Mutating a minibinder against a Bacteroidales PepSY-like protein

The target was the beta-lactamase-inhibitor-like PepSY-like domain-containing protein from Bacteroidales bacterium.

Target sequence: MKKLFSIILLAVCLLVGSQTSDARQLSRQDIPEFVKAFNQQLPQSVGNGMKLQKVELANGGSVFQCVFSLDPSVLGTTSGELISEFSKLSREDRKELFGAEINELRALVPIPVKILISFPDGKSFVVKTDDL

Starting binder, 89 residues: SKREIFRFLFKIGEKYFRPFVDLFRIKVEVFLIVKEYEALKASGHYTREQLEDLKRRLRRLKAELEGFPDFEGIKRFAKEIQELIDAIQ

All structures and effects described here are computed predictions, and none was tested experimentally.

Round 1 made Lys27→Phe in the binder's first helix, and the result was expected to be a stronger binder. The lysine had lain against target Phe34 and Phe38 and hydrogen-bonded to Gln41. Phenylalanine gave up that bond but touched the same residues plus Ala37, and a ring probably suits this aromatic patch better than a charge. Binder Gly73 and Arg76 also gained hydrogen bonds to target Gln44 and Gln41, respectively. This design became the template, the best so far and the basis for further mutations.

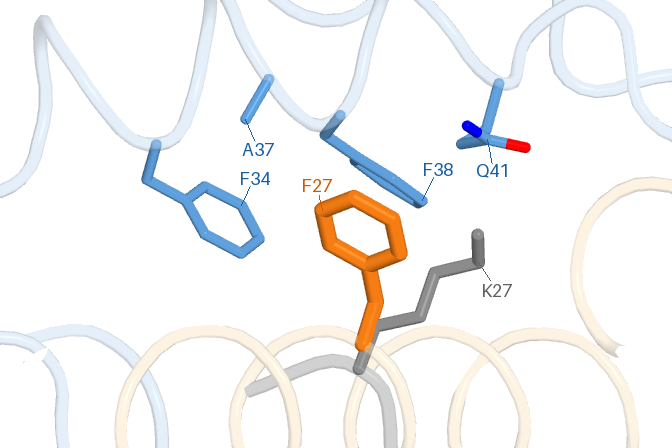
Lys27→Phe, with the old side chain in gray, the new one in orange, and target Phe34, Ala37, Phe38 and Gln41 in blue. Here and below, any dashes link polar atoms that lie close in one sampled model; only those that persist from model to model count as bonds in the text.

Round 2 combined Val21→Tyr, Phe27→Lys and Phe77→Tyr, with a strongly negative predicted effect. The restored lysine regained its hydrogen bond to target Gln41 but lost Phe34 and Ala37. Tyr21 reached target Leu105 and Leu108 while leaving Glu101, Tyr77 stayed against Gln41, and the binder shifted on the target. Undoing round 1 probably explained part of the loss, though the tyrosines may have added to it. The template stayed as it was.

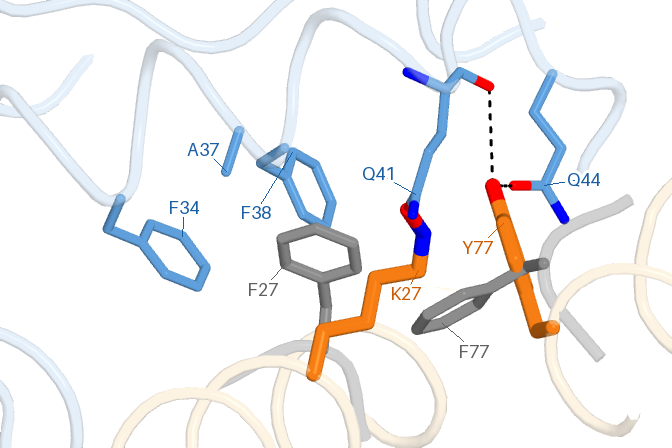
Phe27→Lys and Phe77→Tyr beside target Phe34, Ala37, Phe38, Gln41 and Gln44.

Round 3 tried Arg18→His, Leu32→Ser and Ile74→His, which gave a design expected to be a weaker binder. In the first helix, Arg18 had formed salt bridges with target Glu101 and Glu104, whereas the shorter, mostly neutral histidine only grazed Glu101. Ser32 lost the leucine's contact with target Arg24. In the third helix, His74 gained a hydrogen bond to target Gln44, which apparently did not make up for the losses. None of these mutations was kept.

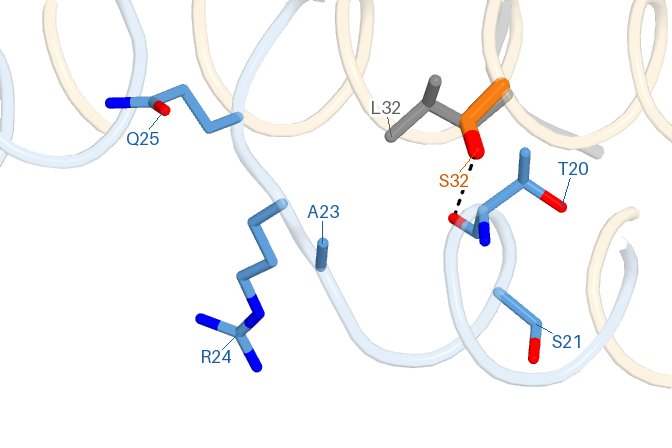
Leu32→Ser near target Thr20, Ser21, Ala23, Arg24 and Gln25.

In round 4, the predicted effect of Phe24→Gln was negative. This first-helix phenylalanine had filled a hydrophobic pocket lined by target Phe34, Phe38, Phe64, Leu105, Leu108 and Val109. Glutamine reached only Phe38, Leu105 and Leu108, so it probably left space unfilled while putting a polar amide in oily surroundings. The template kept Phe24.

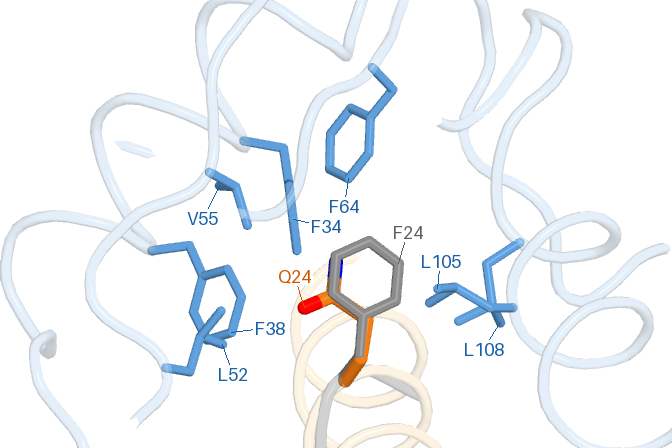
Phe24→Gln among target Phe34, Phe38, Leu52, Val55, Phe64, Leu105 and Leu108.

Round 5 brought together Tyr16→Arg, Phe24→Met and Lys35→Ala, all in the first helix, and was expected to yield a much weaker binder. Arg16 lost the tyrosine's contact with target Leu75 and its hydrogen bond to the Asn48 backbone. Met24 retained most of the pocket but missed Val109, and Ala35 gave up salt bridges to target Asp30 and Glu33. The binder also moved. With so much changing, no single mutation could be blamed, and all were dropped.

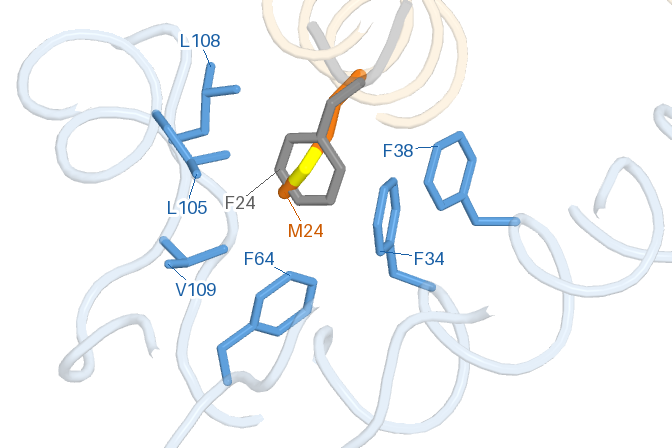
Phe24→Met with target Phe34, Phe38, Phe64, Leu105, Leu108 and Val109.

Round 6 made Phe71→Tyr in a binder loop, and the predicted effect was neutral. Either ring rested against target Ser45, and the added hydroxyl found no new partner. The template was left unchanged.

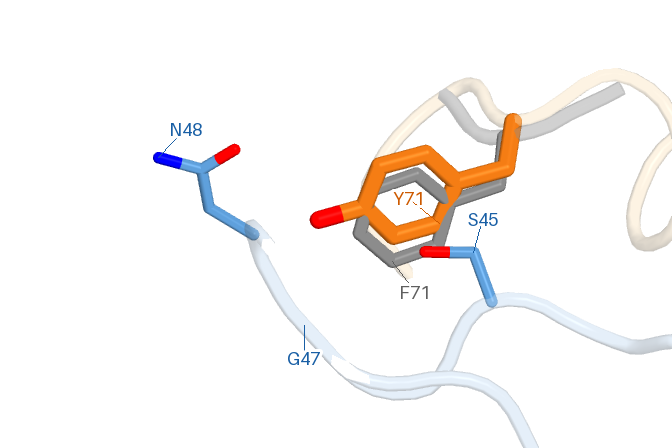
Phe71→Tyr near target Ser45, Gly47 and Asn48.

With Ile5→Met, Lys15→Ala and Phe20→Ala in round 7, the design was expected to bind about as well as the template. Met5 stayed against target Glu85, and position 15 made only glancing contact before and after. Ala20 kept target Val46 and Phe68 but lost Leu52, Cys66 and Leu105. That so large a deletion was tolerated suggested the ring was dispensable, although the other mutations could have masked a cost. The set was not adopted.

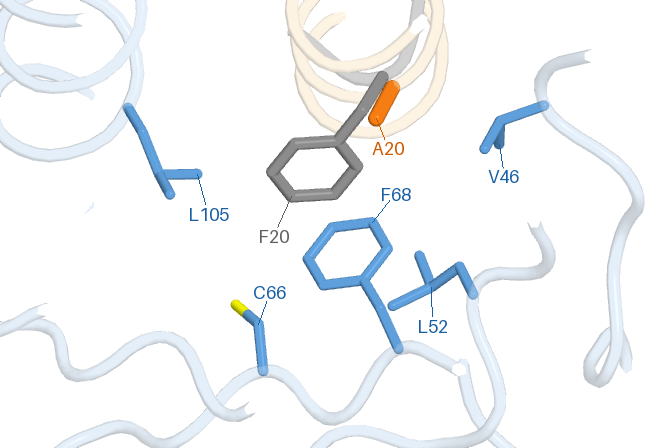
Phe20→Ala beside target Val46, Leu52, Cys66, Phe68 and Leu105.

Round 8 tested Arg18→Gln alone, and its predicted effect was negative. Glutamine still touched target Glu101 and hydrogen-bonded to Glu104, but the salt bridges were gone, as were the hydrogen bonds from binder Gly73 and Arg76. In line with round 3, this acidic patch seemed to prefer a positive charge to a merely polar partner. Arg18 stayed.

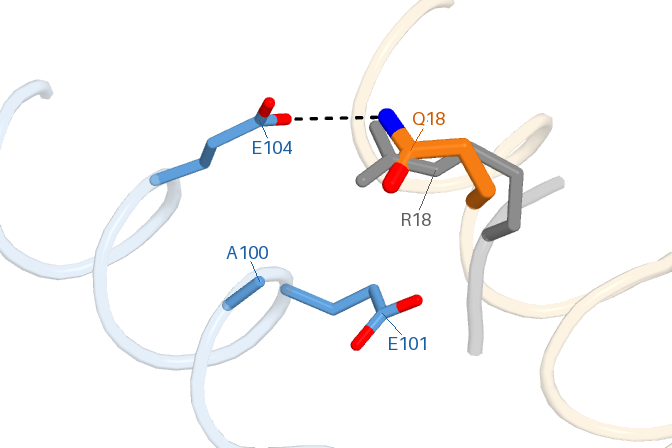
Arg18→Gln facing target Ala100, Glu101 and Glu104.

Round 9 introduced Arg3→Ile near the start of the first helix, producing what was expected to be a stronger binder. Neither side chain had lasting contact with the target, so direct contacts did not explain the gain. Nearby, binder Ile5 picked up target Thr77 and Leu82, and binder Phe8 picked up Met50, while binder Phe6 left Asp93, Glu96 and Leu97. This end of the helix may have settled differently. The design became the template.

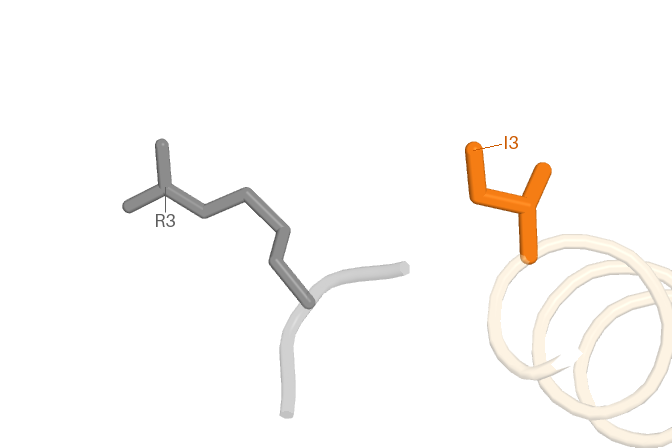
Arg3→Ile, with the old binder laid onto the new pose and no target residue close enough to draw.

For round 10 the mutations were Phe20→Ala, Leu23→Phe and Glu80→Gln, and the predicted effect was positive. Ala20 touched target Val46 and Phe68, giving up Leu52, Cys66 and Leu105. About one helical turn along, Phe23 lay against target Phe38, Gln41 and Gln44, where the template's leucine had made no consistent contact. In the third helix, Gln80 hydrogen-bonded to target Gln41, whereas the glutamate had touched target Lys3. Moving the bulk from position 20 to 23 may have improved the fit, but no mutation was isolated. All three were carried into the template.

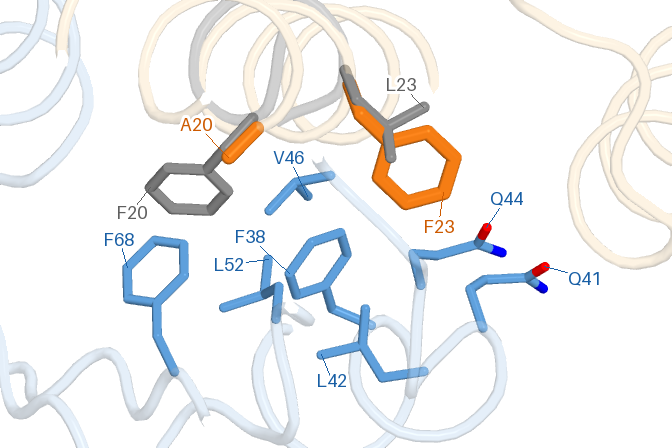
Phe20→Ala and Leu23→Phe with target Phe38, Gln41, Leu42, Gln44, Val46, Leu52 and Phe68.

Round 11 made Phe17→Trp, which was expected to give a weaker binder. The phenylalanine, midway along the first helix, had nestled among target Phe68, Phe98, Glu101, Ile102 and Ile115. Tryptophan held only Phe68 and Glu101, the binder shifted, and its Lys2 lost a salt bridge to target Glu85. The larger ring probably did not fit this pocket, and Phe17 was retained.

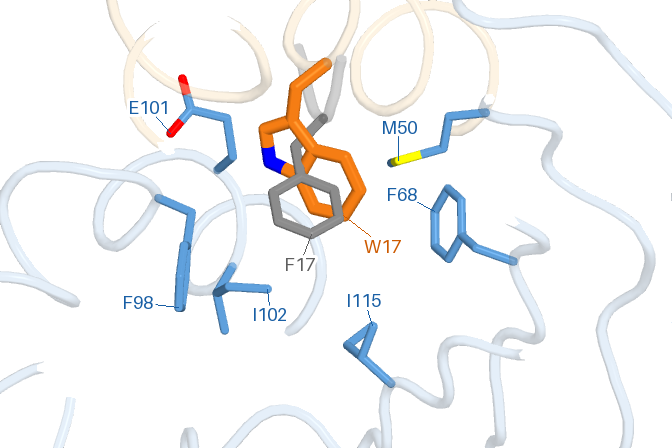
Phe17→Trp among target Met50, Phe68, Phe98, Glu101, Ile102 and Ile115.

Ala42→His, in round 12, had no clear predicted effect. This position lay far along the first helix, and neither residue engaged the target in a lasting way. The template kept its alanine.

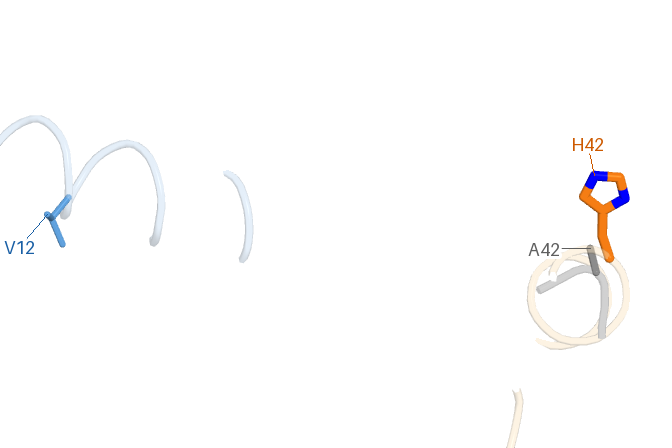
Ala42→His near target Val12.

Round 13 tried Asp22→Asn, and the design was expected to be an equally strong binder. The aspartate had sat close to the like-charged target Glu104, while asparagine only brushed it. Removing the charge looked helpful on paper, but any repulsion was apparently minor. The mutation was not carried forward.

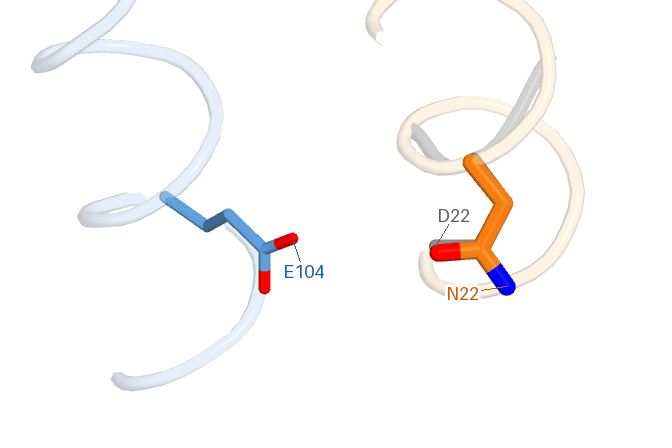
Asp22→Asn beside target Glu104.

In round 14, Ala39→Ile left predicted binding essentially unchanged. Neither residue made sustained target contact. Elsewhere, binder Gly13 gained a backbone hydrogen bond with target Leu97 and binder Phe17 reached Met50, while binder Lys35 lost its salt bridge to Asp30. These changes may have offset one another, and the template stood.

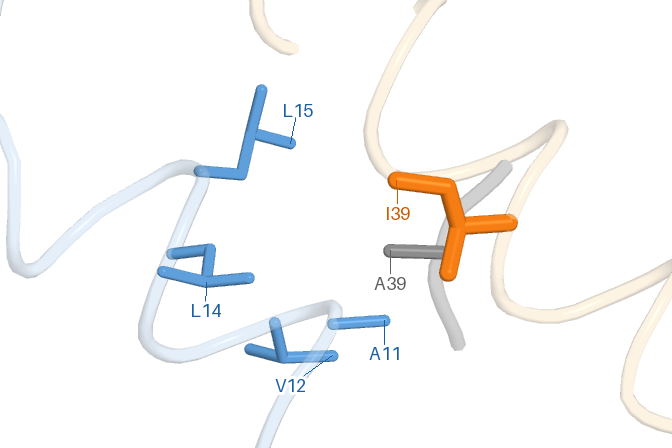
Ala39→Ile near target Ala11, Val12, Leu14 and Leu15.

Round 15 combined Val21→Phe, Phe31→Asn and Gln80→Met, for a negative predicted effect. Valine had touched target Glu104 and Leu105, but Phe21 reached toward Phe68, Ile102 and Ile115, possibly competing with binder Phe17, which lost Ile102. Asn31 abandoned the ring's contacts with target Ile8, Leu26, Asp30, Glu33 and Phe34, touching Leu14 instead. Met80 could not keep the hydrogen bond to target Gln41. Any of these could have hurt, and none was kept.

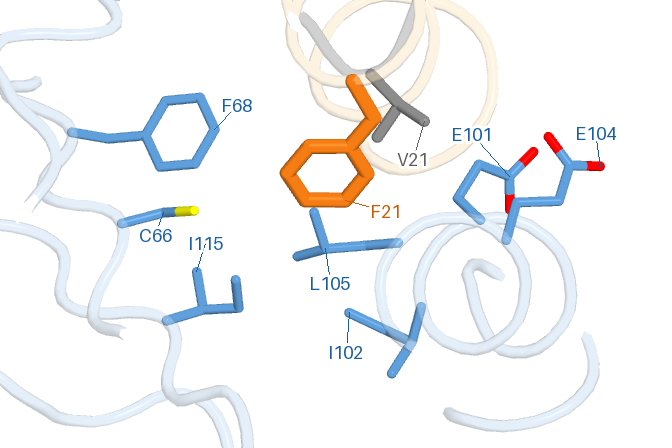
Val21→Phe with target Cys66, Phe68, Glu101, Ile102, Glu104, Leu105 and Ile115.

Round 16 made Ser1→Tyr, Phe17→His and Phe31→Tyr, and the result was expected to be a far weaker binder. Tyr1 lost the serine's faint contact with target Gly76 and Glu81. His17 left the phenylalanine's pocket and touched only target Met50. Tyr31 kept most of its predecessor's contacts and added a hydrogen bond to target Glu33. The binder shifted, pulling its Ile5 away from target Thr77, Glu81 and Leu82. A polar ring at position 17 seemed the likeliest cause, though it was not tested alone. The template was unchanged.

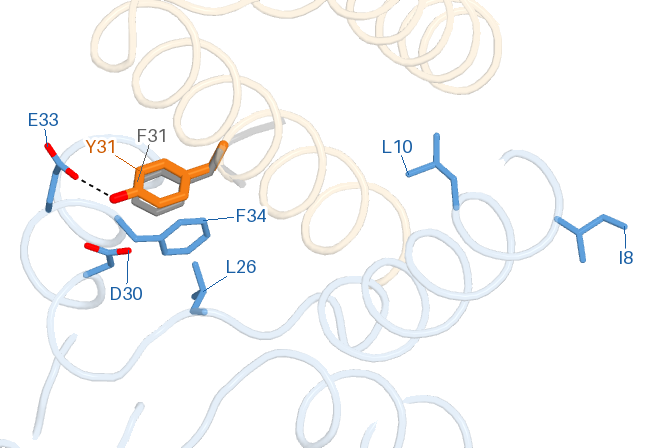
Phe31→Tyr beside target Ile8, Leu10, Leu26, Asp30, Glu33 and Phe34.

The best design overall came from round 10 and carried Arg3→Ile, Phe20→Ala, Leu23→Phe, Lys27→Phe and Glu80→Gln. It was expected to be a much stronger binder than the starting design, and its interface was modelled with confidence.

Final sequence: SKIEIFRFLFKIGEKYFRPAVDFFRIFVEVFLIVKEYEALKASGHYTREQLEDLKRRLRRLKAELEGFPDFEGIKRFAKQIQELIDAIQ

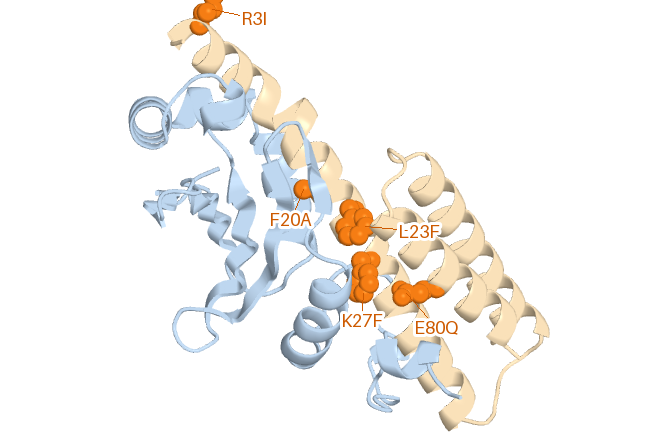
The final complex, with the target in pale blue, the binder in pale orange and the side chains that differ from the start as orange spheres.

For this target, the predictions favored a long first helix with a hydrophobic, largely aromatic face. The clearest preferences were for phenylalanine at binder position 17, in the pocket around target Phe68, Phe98 and Ile102, at 24, between target Phe34, Phe38 and Leu105, and at 27, against target Phe34 and Phe38. Binder Arg18 was favored opposite target Glu101 and Glu104. With support only from combined mutations, the predictions also favored a small Ala20 together with Phe23 and Gln80, along with keeping Tyr16, Val21, Phe31 and Lys35. Binder Ile5, Phe8, Leu9 and Ile12 covered the patch around target Leu82 and Phe86, and isoleucine was preferred to arginine at nearby position 3 despite making no steady contact.

The predictions argued against an oversized ring at binder position 17, polar side chains in the hydrophobic pockets, lysine at 27 and loss of the positive charge at 18. The mutations tried at the peripheral binder positions 22, 39, 42 and 71 offered no clear predicted gain.